Side-chain swaps in an antibody Fv against a DUF3310 domain protein

A tryptophan sits on a helix of the target, a DUF3310 domain-containing protein from Sporolactobacillus shoreae, in a largely helical site that mixes hydrophobic and charged side chains. All structures and binding changes described here are computed, and none is confirmed by measurement.

Target: MKTDISAPSYYTSGSIETWDFIIDKHLDFLEGNIVKYVVRWKEKNGVEDLKKARVYLDKLIKEAEKVGDGS

Starting Fv: VH: EVQLVESGGNLVQPGGSLRLSCEVSGFDITTYAMSWVRQAPGQGLEWLSIILDEDDIFYAESVKDRFTISRPDSKNTLYLQMNSLRAEDTGTYFCARNSRRRITEMDVWGQGTTVTVSS VL: DIQMTQSPSSLSASVGDRVTITCQASQDISDYLNWYQQKPGKAPKLLIYGASNLHTGVSSKFSGSGSGTHFTLTISSLQPEDIATYYCQQGLSILSSFGGGTKVEIK

A model of the two together, with the target as the first chain:
Amino acid sequence: MKTDISAPSYYTSGSIETWDFIIDKHLDFLEGNIVKYVVRWKEKNGVEDLKKARVYLDKLIKEAEKVGDGS
Amino acid sequence: EVQLVESGGNLVQPGGSLRLSCEVSGFDITTYAMSWVRQAPGQGLEWLSIILDEDDIFYAESVKDRFTISRPDSKNTLYLQMNSLRAEDTGTYFCARNSRRRITEMDVWGQGTTVTVSS
Amino acid sequence: DIQMTQSPSSLSASVGDRVTITCQASQDISDYLNWYQQKPGKAPKLLIYGASNLHTGVSSKFSGSGSGTHFTLTISSLQPEDIATYYCQQGLSILSSFGGGTKVEIK
Repeated sequence: MKTDISAPSYYTSGSIETWDFIIDKHLDFLEGNIVKYVVRWKEKNGVEDLKKARVYLDKLIKEAEKVGDGS
Repeated sequence: EVQLVESGGNLVQPGGSLRLSCEVSGFDITTYAMSWVRQAPGQGLEWLSIILDEDDIFYAESVKDRFTISRPDSKNTLYLQMNSLRAEDTGTYFCARNSRRRITEMDVWGQGTTVTVSS
Repeated sequence: DIQMTQSPSSLSASVGDRVTITCQASQDISDYLNWYQQKPGKAPKLLIYGASNLHTGVSSKFSGSGSGTHFTLTISSLQPEDIATYYCQQGLSILSSFGGGTKVEIK
């Protein structure tokens, strides 16, 4: 366990802590960006962040469909 | 084929500015984090900066506020703007692609471009 | 700040020798440790990611081990093409850092 998160909140913490969390949880780049935008949208860019999360989710689905189709 | 090609290294005086370019081919630059790493002559590697997307850019303390990483949407090119250059900024500058799987490992590297800061 | 300390800073060994390089982190970094090879005059090349996983196309003569704060890179049989400087890098934090490097030469 690397982090003590008793102080920071994902709404008010810098983006370093978010990416350190993403890395610690073994999320890849696409998964991490989905989580980043979903965590922050209410405090940052609202619906625009949700649209960004959707873009990354669509990319992730395409990658997952390639693996499934290849079987 | 995945390739990274740095350019823009030059001789420059202290206090000067320089812009490095890294042209990428073989992948969509917007689906990876990208880093700059430098190496002073005869010295080790020093991580300088990473761009994860337009909102998430981080710098080593040694270059914070002097260097700016950027990745304009339409160019498939990574940039490093270097201002207020000092003699200790002399070295070879590499761009690198970070892997998707663990984000911070750098799985593809360019060959580097040399910056010399000297009177 | 996570500091990475490599040892030795340089070594010289005979062709065919087993070579071990160590890397120590200032705090627990789990298995977030990567190894790079840099041959003279060349760019670094990823060898090992996640402490022990070979990157695509890397020879199985290289192996990595460790977790937490202590890590090793092993070259099973040193050859002339392995003359290089080897770097560890912690990848636990987005603010990454490298070890000081280990220069490997042949006697």

The prefixes H: and L: mark the binder's heavy and light chains, and unprefixed residues belong to the target. Numbering is sequential along each chain, not by an antibody scheme. Each variant is built on and compared with the reference, the best design so far, which at first is the starting Fv.

For H:L52Y + L:S93Y, the predicted binding verdict is a worsening. In the reference, H:L52 in CDR-H2 rests against the tryptophan, W19, and against F29, while L:S93 in CDR-L3 grazes D20. The variant cannot be placed reliably, so crowding by either tyrosine is only a possibility.

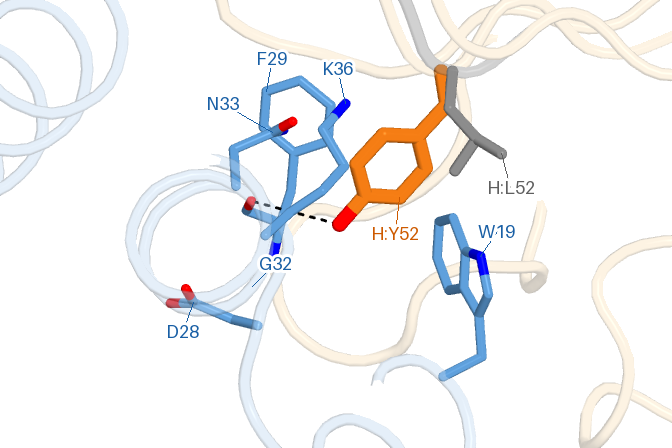
H:L52Y is shown near W19, F29 and K36, with the old side chain gray, the new one orange and target residues blue. Dashes in these pictures mark polar contacts in a single prediction; the text counts only contacts that most of the models share.

With H:A33I + H:R100K, predicted binding goes down. Both original residues lie against F29, and H:R100 in CDR-H3 also hydrogen-bonds to it backbone to backbone. Isoleucine adds bulk and lysine keeps the charge without the flat guanidinium group, but the pose is too uncertain to show which matters.

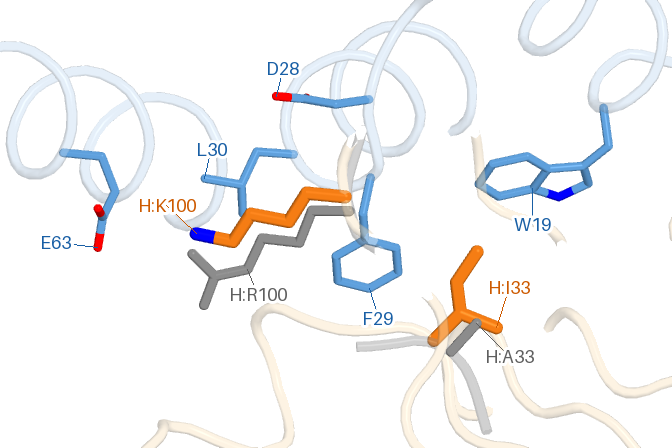
H:R100K and H:A33I are shown with D28, F29, L30 and E63.

The binder is altered by H:D56F + H:I103Y + L:D28Y + L:Y32T, and its predicted grip loosens greatly. In the reference, H:D56 forms a salt bridge with K36 and hydrogen bonds with S15 and W19, which phenylalanine cannot supply. H:I103 nestles among W19, I23, D28 and F29, L:Y32 engages I23 and H26, and L:D28 has no lasting partner. No dependable pose emerges, and the blame cannot be divided.

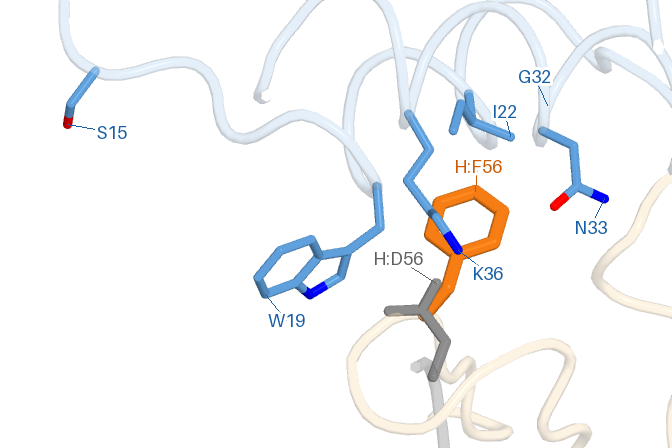
H:D56F is shown with S15, W19 and K36.

The H:I103T form is predicted to grip the target about as tightly as the reference and is not kept. Threonine gives up the isoleucine's hydrophobic contacts and only brushes F29. The pose shifts, drawing H:L52 and H:D56 off W19, while H:D53 gains a hydrogen bond to Y56 that may partly compensate.

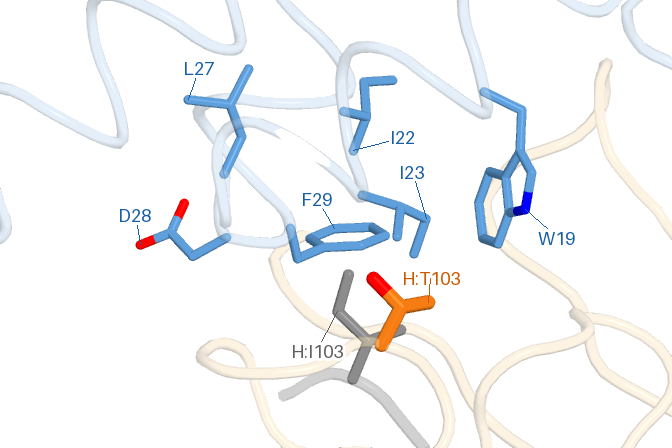
H:I103T is shown with W19, I23, D28 and F29.

The computed verdict on H:E54N is much weaker binding. The CDR-H2 glutamate pairs with K52, whereas asparagine is shorter and neutral. Lost charge attraction is a plausible cause, although the variant has no reliable pose to confirm it.

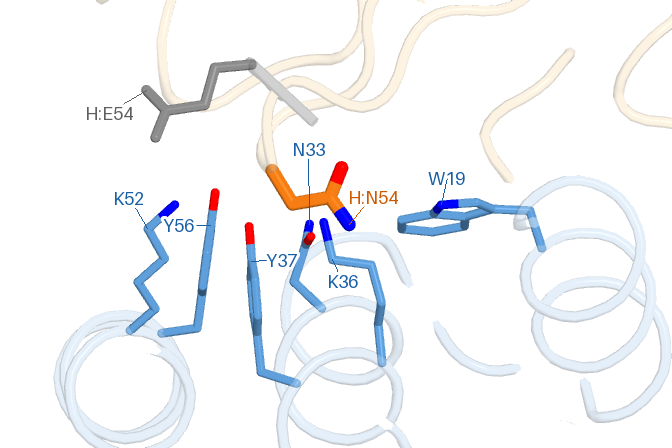
H:E54N, laid onto the earlier design's pose, is shown with K36, Y37, K52 and Y56.

With H:Y32N + H:D56N, expected binding falls. H:Y32 in CDR-H1 only skims F29, while H:D56N keeps roughly the same shape but removes the charge facing K36. That loss is the likelier cause, though the swaps are not separated and the pose is unresolved.

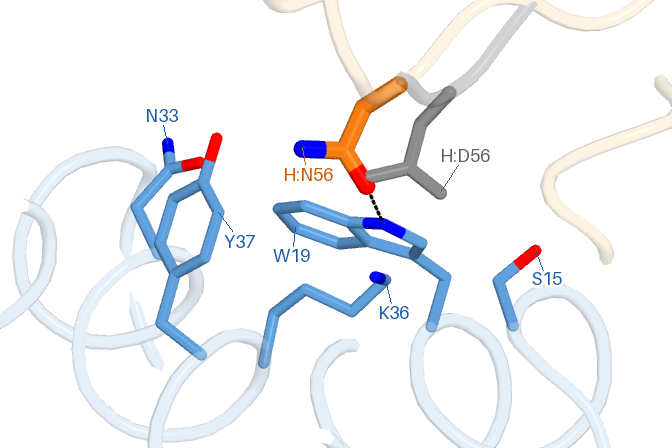
H:D56N is shown with S15, W19 and K36.

The binder next receives H:Y32H + L:S93R, and its modelled grip tightens. Histidine skims F29 as tyrosine did, but the arginine lies against D20, which serine scarcely reached. A long cationic side chain plausibly suits this acid, although neither swap is tested alone. H:T31 loses contact with K59, and the variant becomes the reference.

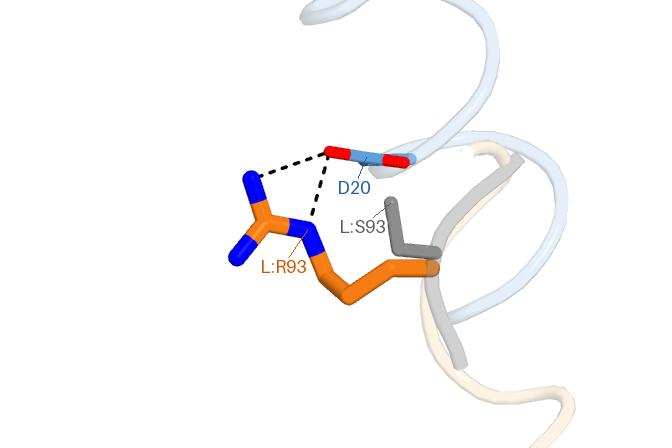
L:S93R is shown with D20.

The L:L92Y form is predicted to hold the target more tightly and is carried forward. The CDR-L3 leucine makes only glancing contact with D20 and I23, whereas tyrosine hydrogen-bonds to D24. Its greater reach and hydroxyl group probably explain the gain from this single swap.

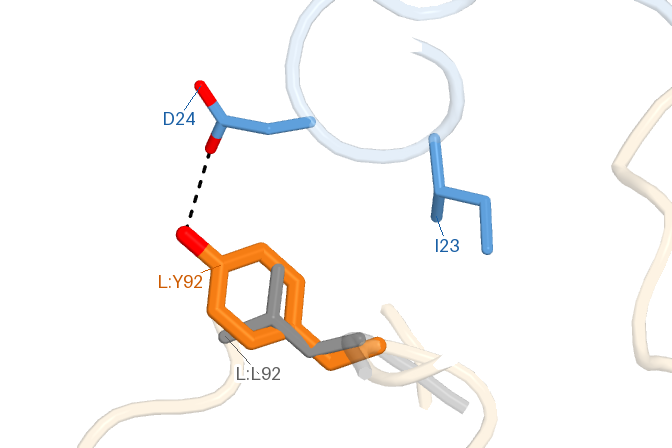
L:L92Y is shown with I23 and D24.

For H:D53H, the predicted verdict is poorer binding. Aspartate forms a salt bridge with K36 and hydrogen bonds with Y37 and Y56, while histidine merely grazes K36 and Y37. H:A33 and H:L52 also come away from F29, and H:T30 from K59. This polar pocket appears to need a compact acid.

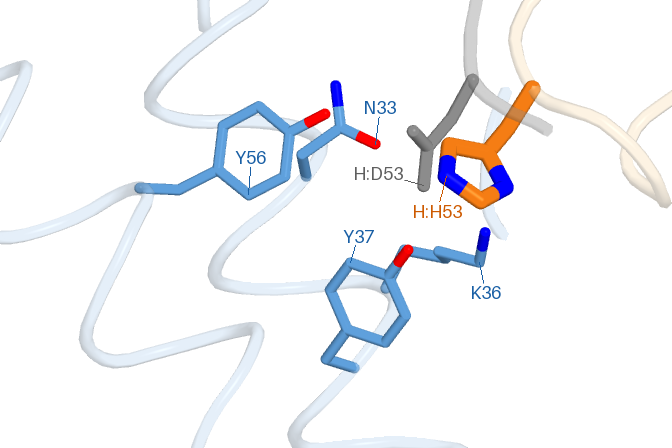
H:D53H is shown with K36, Y37 and Y56.

With H:H32Y + H:E54P + H:I57K + H:S99A, computed binding drops. Proline loses the salt bridge to K52, the restored tyrosine still skims F29, and the other two positions stay clear of the target. H:R100 also loses its packing against L30 and E63. The result agrees with H:E54N in pointing to the acid, without isolating it.

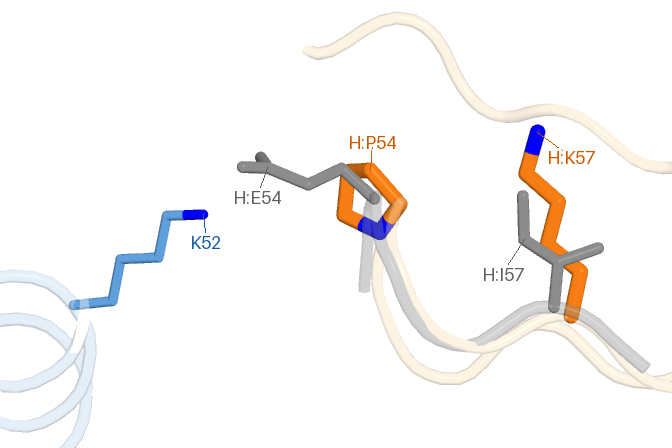
H:E54P and H:I57K are shown with K52.

The binder is changed by H:T31D + L:I94L, and its predicted grip stays about the same. Aspartate turns a marginal contact with K59 into a salt bridge. Leucine preserves the packing against I16, W19 and I23 and the backbone hydrogen bond to D20. Lost contacts of H:T30 with K59, H:L52 with F29 and H:R100 with L30 may offset any gain, and the reference is unchanged.

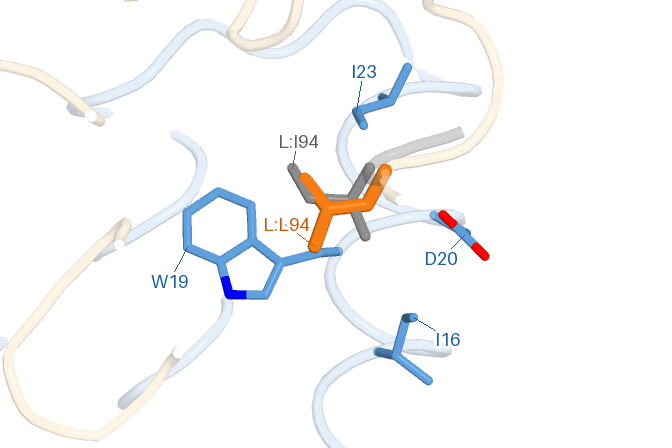
L:I94L is shown with I16, W19, D20 and I23.

The H:F58L + L:S96T form is expected to grip more tightly and becomes the reference. Phenylalanine spans S15, I16 and W19, whereas leucine meets only I16, and L:96 stays off the target with either residue. L:L95 regains I16, but H:L52, H:D55 and H:R100 each lose some packing. The contacts do not readily explain the improvement.

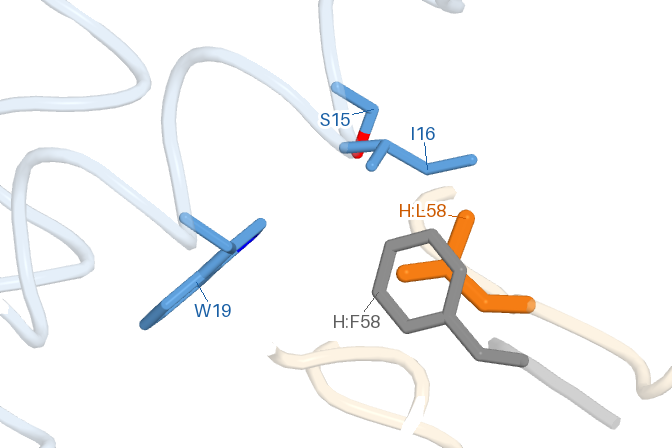
H:F58L is shown with S15, I16 and W19.

On H:T31I + H:D55W, the modelled verdict is a decline in binding. Isoleucine gains contact with L30, K59 and E63. Tryptophan lies against Y37 and N45 but forfeits the aspartate's salt bridges to R40 and K52 and its hydrogen bond to Y37. The pose shifts, and H:D56 loses its hydrogen bonds to S15 and W19. Added hydrophobic contact apparently does not repay these polar losses.

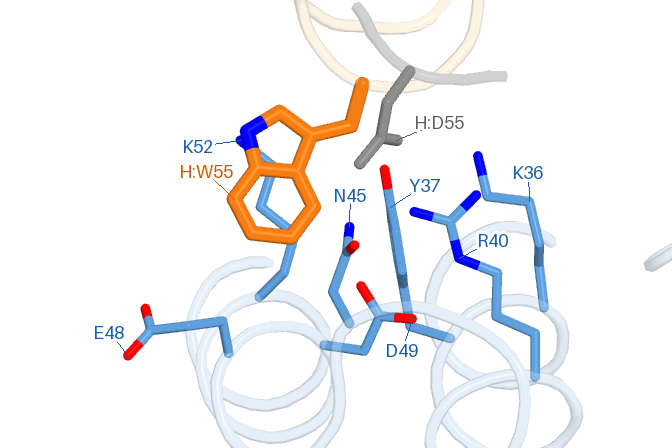
H:D55W is shown with Y37, R40, N45 and K52.

With H:L52F + H:D55A + H:R100K + L:I94T, predicted binding goes down sharply. Phenylalanine reaches F29 as well as W19, but alanine cannot pair with R40 or K52. Lysine keeps the F29 backbone bond and the E63 salt bridge while losing D28 and L30. Threonine retains W19 but gives up I16, I23 and the D20 backbone bond. Several of these losses probably add together.

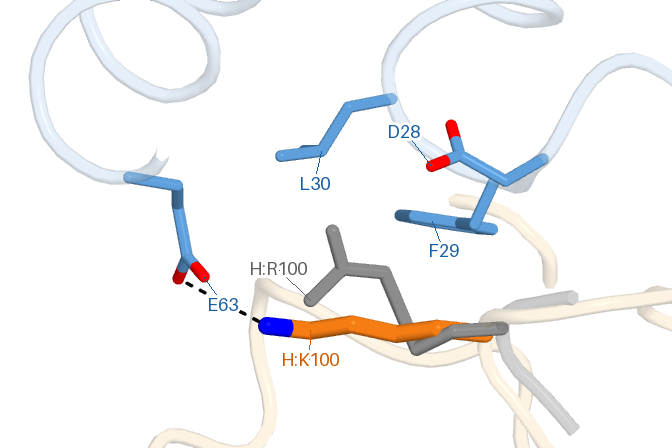
H:R100K is shown with D28, F29, L30 and E63.

The binder takes on H:T31D + H:L52I + H:R102Y + L:Y32N, and its computed grip is tightened. H:D31 pairs with K59, H:I52 keeps the W19 contact, and H:102 remains away from the target. L:N32 surrenders the tyrosine's hydrogen bonds to I23 and H26, so these seem dispensable here. H:T31D also appeared in a neutral variant, and no single swap can be credited. All four are kept.

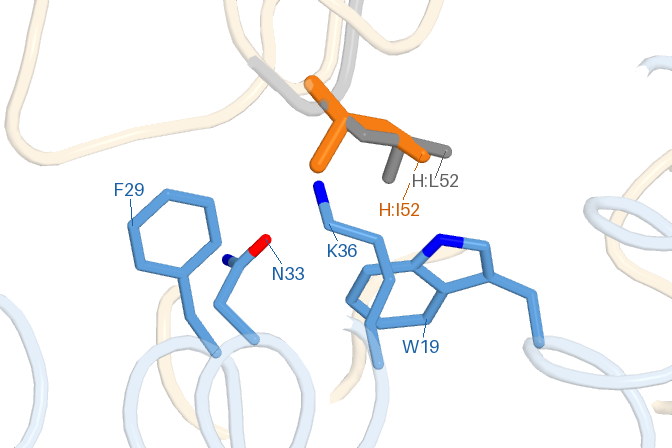
H:L52I is shown with W19, F29 and K36.

This last variant is the best overall, with a confidently modelled interface and predicted binding far stronger than at the start. It carries H:T31D + H:Y32H + H:L52I + H:F58L + H:R102Y + L:Y32N + L:L92Y + L:S93R + L:S96T.

Final Fv: VH: EVQLVESGGNLVQPGGSLRLSCEVSGFDITDHAMSWVRQAPGQGLEWLSIIIDEDDILYAESVKDRFTISRPDSKNTLYLQMNSLRAEDTGTYFCARNSRRYITEMDVWGQGTTVTVSS VL: DIQMTQSPSSLSASVGDRVTITCQASQDISDNLNWYQQKPGKAPKLLIYGASNLHTGVSSKFSGSGSGTHFTLTISSLQPEDIATYYCQQGYRILTSFGGGTKVEIK

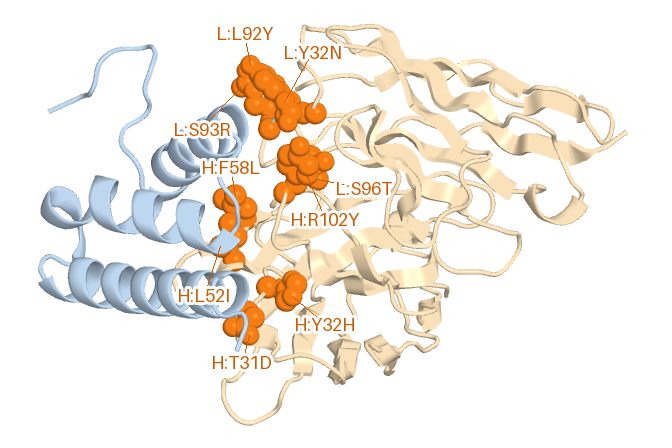
The final complex is shown with the target pale blue, the binder pale orange and side chains that differ from the start as orange spheres.

The predictions favor an acidic CDR-H2 against the target's basic patch, with H:D53 and H:D56 at K36 and H:D55 at R40 and K52. They also favor keeping H:E54, although its K52 salt bridge is not evident in the final model. H:D31 suits K59, but its own benefit is unproven.

Across I16, W19, I23 and F29, the favored designs use aliphatic side chains at H:52, H:58, H:103, L:94 and L:95, with threonine tolerated at H:103. Arginine at H:100 spans F29, L30 and E63, and arginine at L:93 pairs with D20. Tyrosine at L:92 helps on its own, though its D24 hydrogen bond does not show in the final model.

The clearest change to avoid is removing a CDR-H2 acid, since every variant that does so is predicted to bind more weakly. Aromatics at H:52 and lysine at H:100 also look unfavorable, but are tested only alongside other swaps.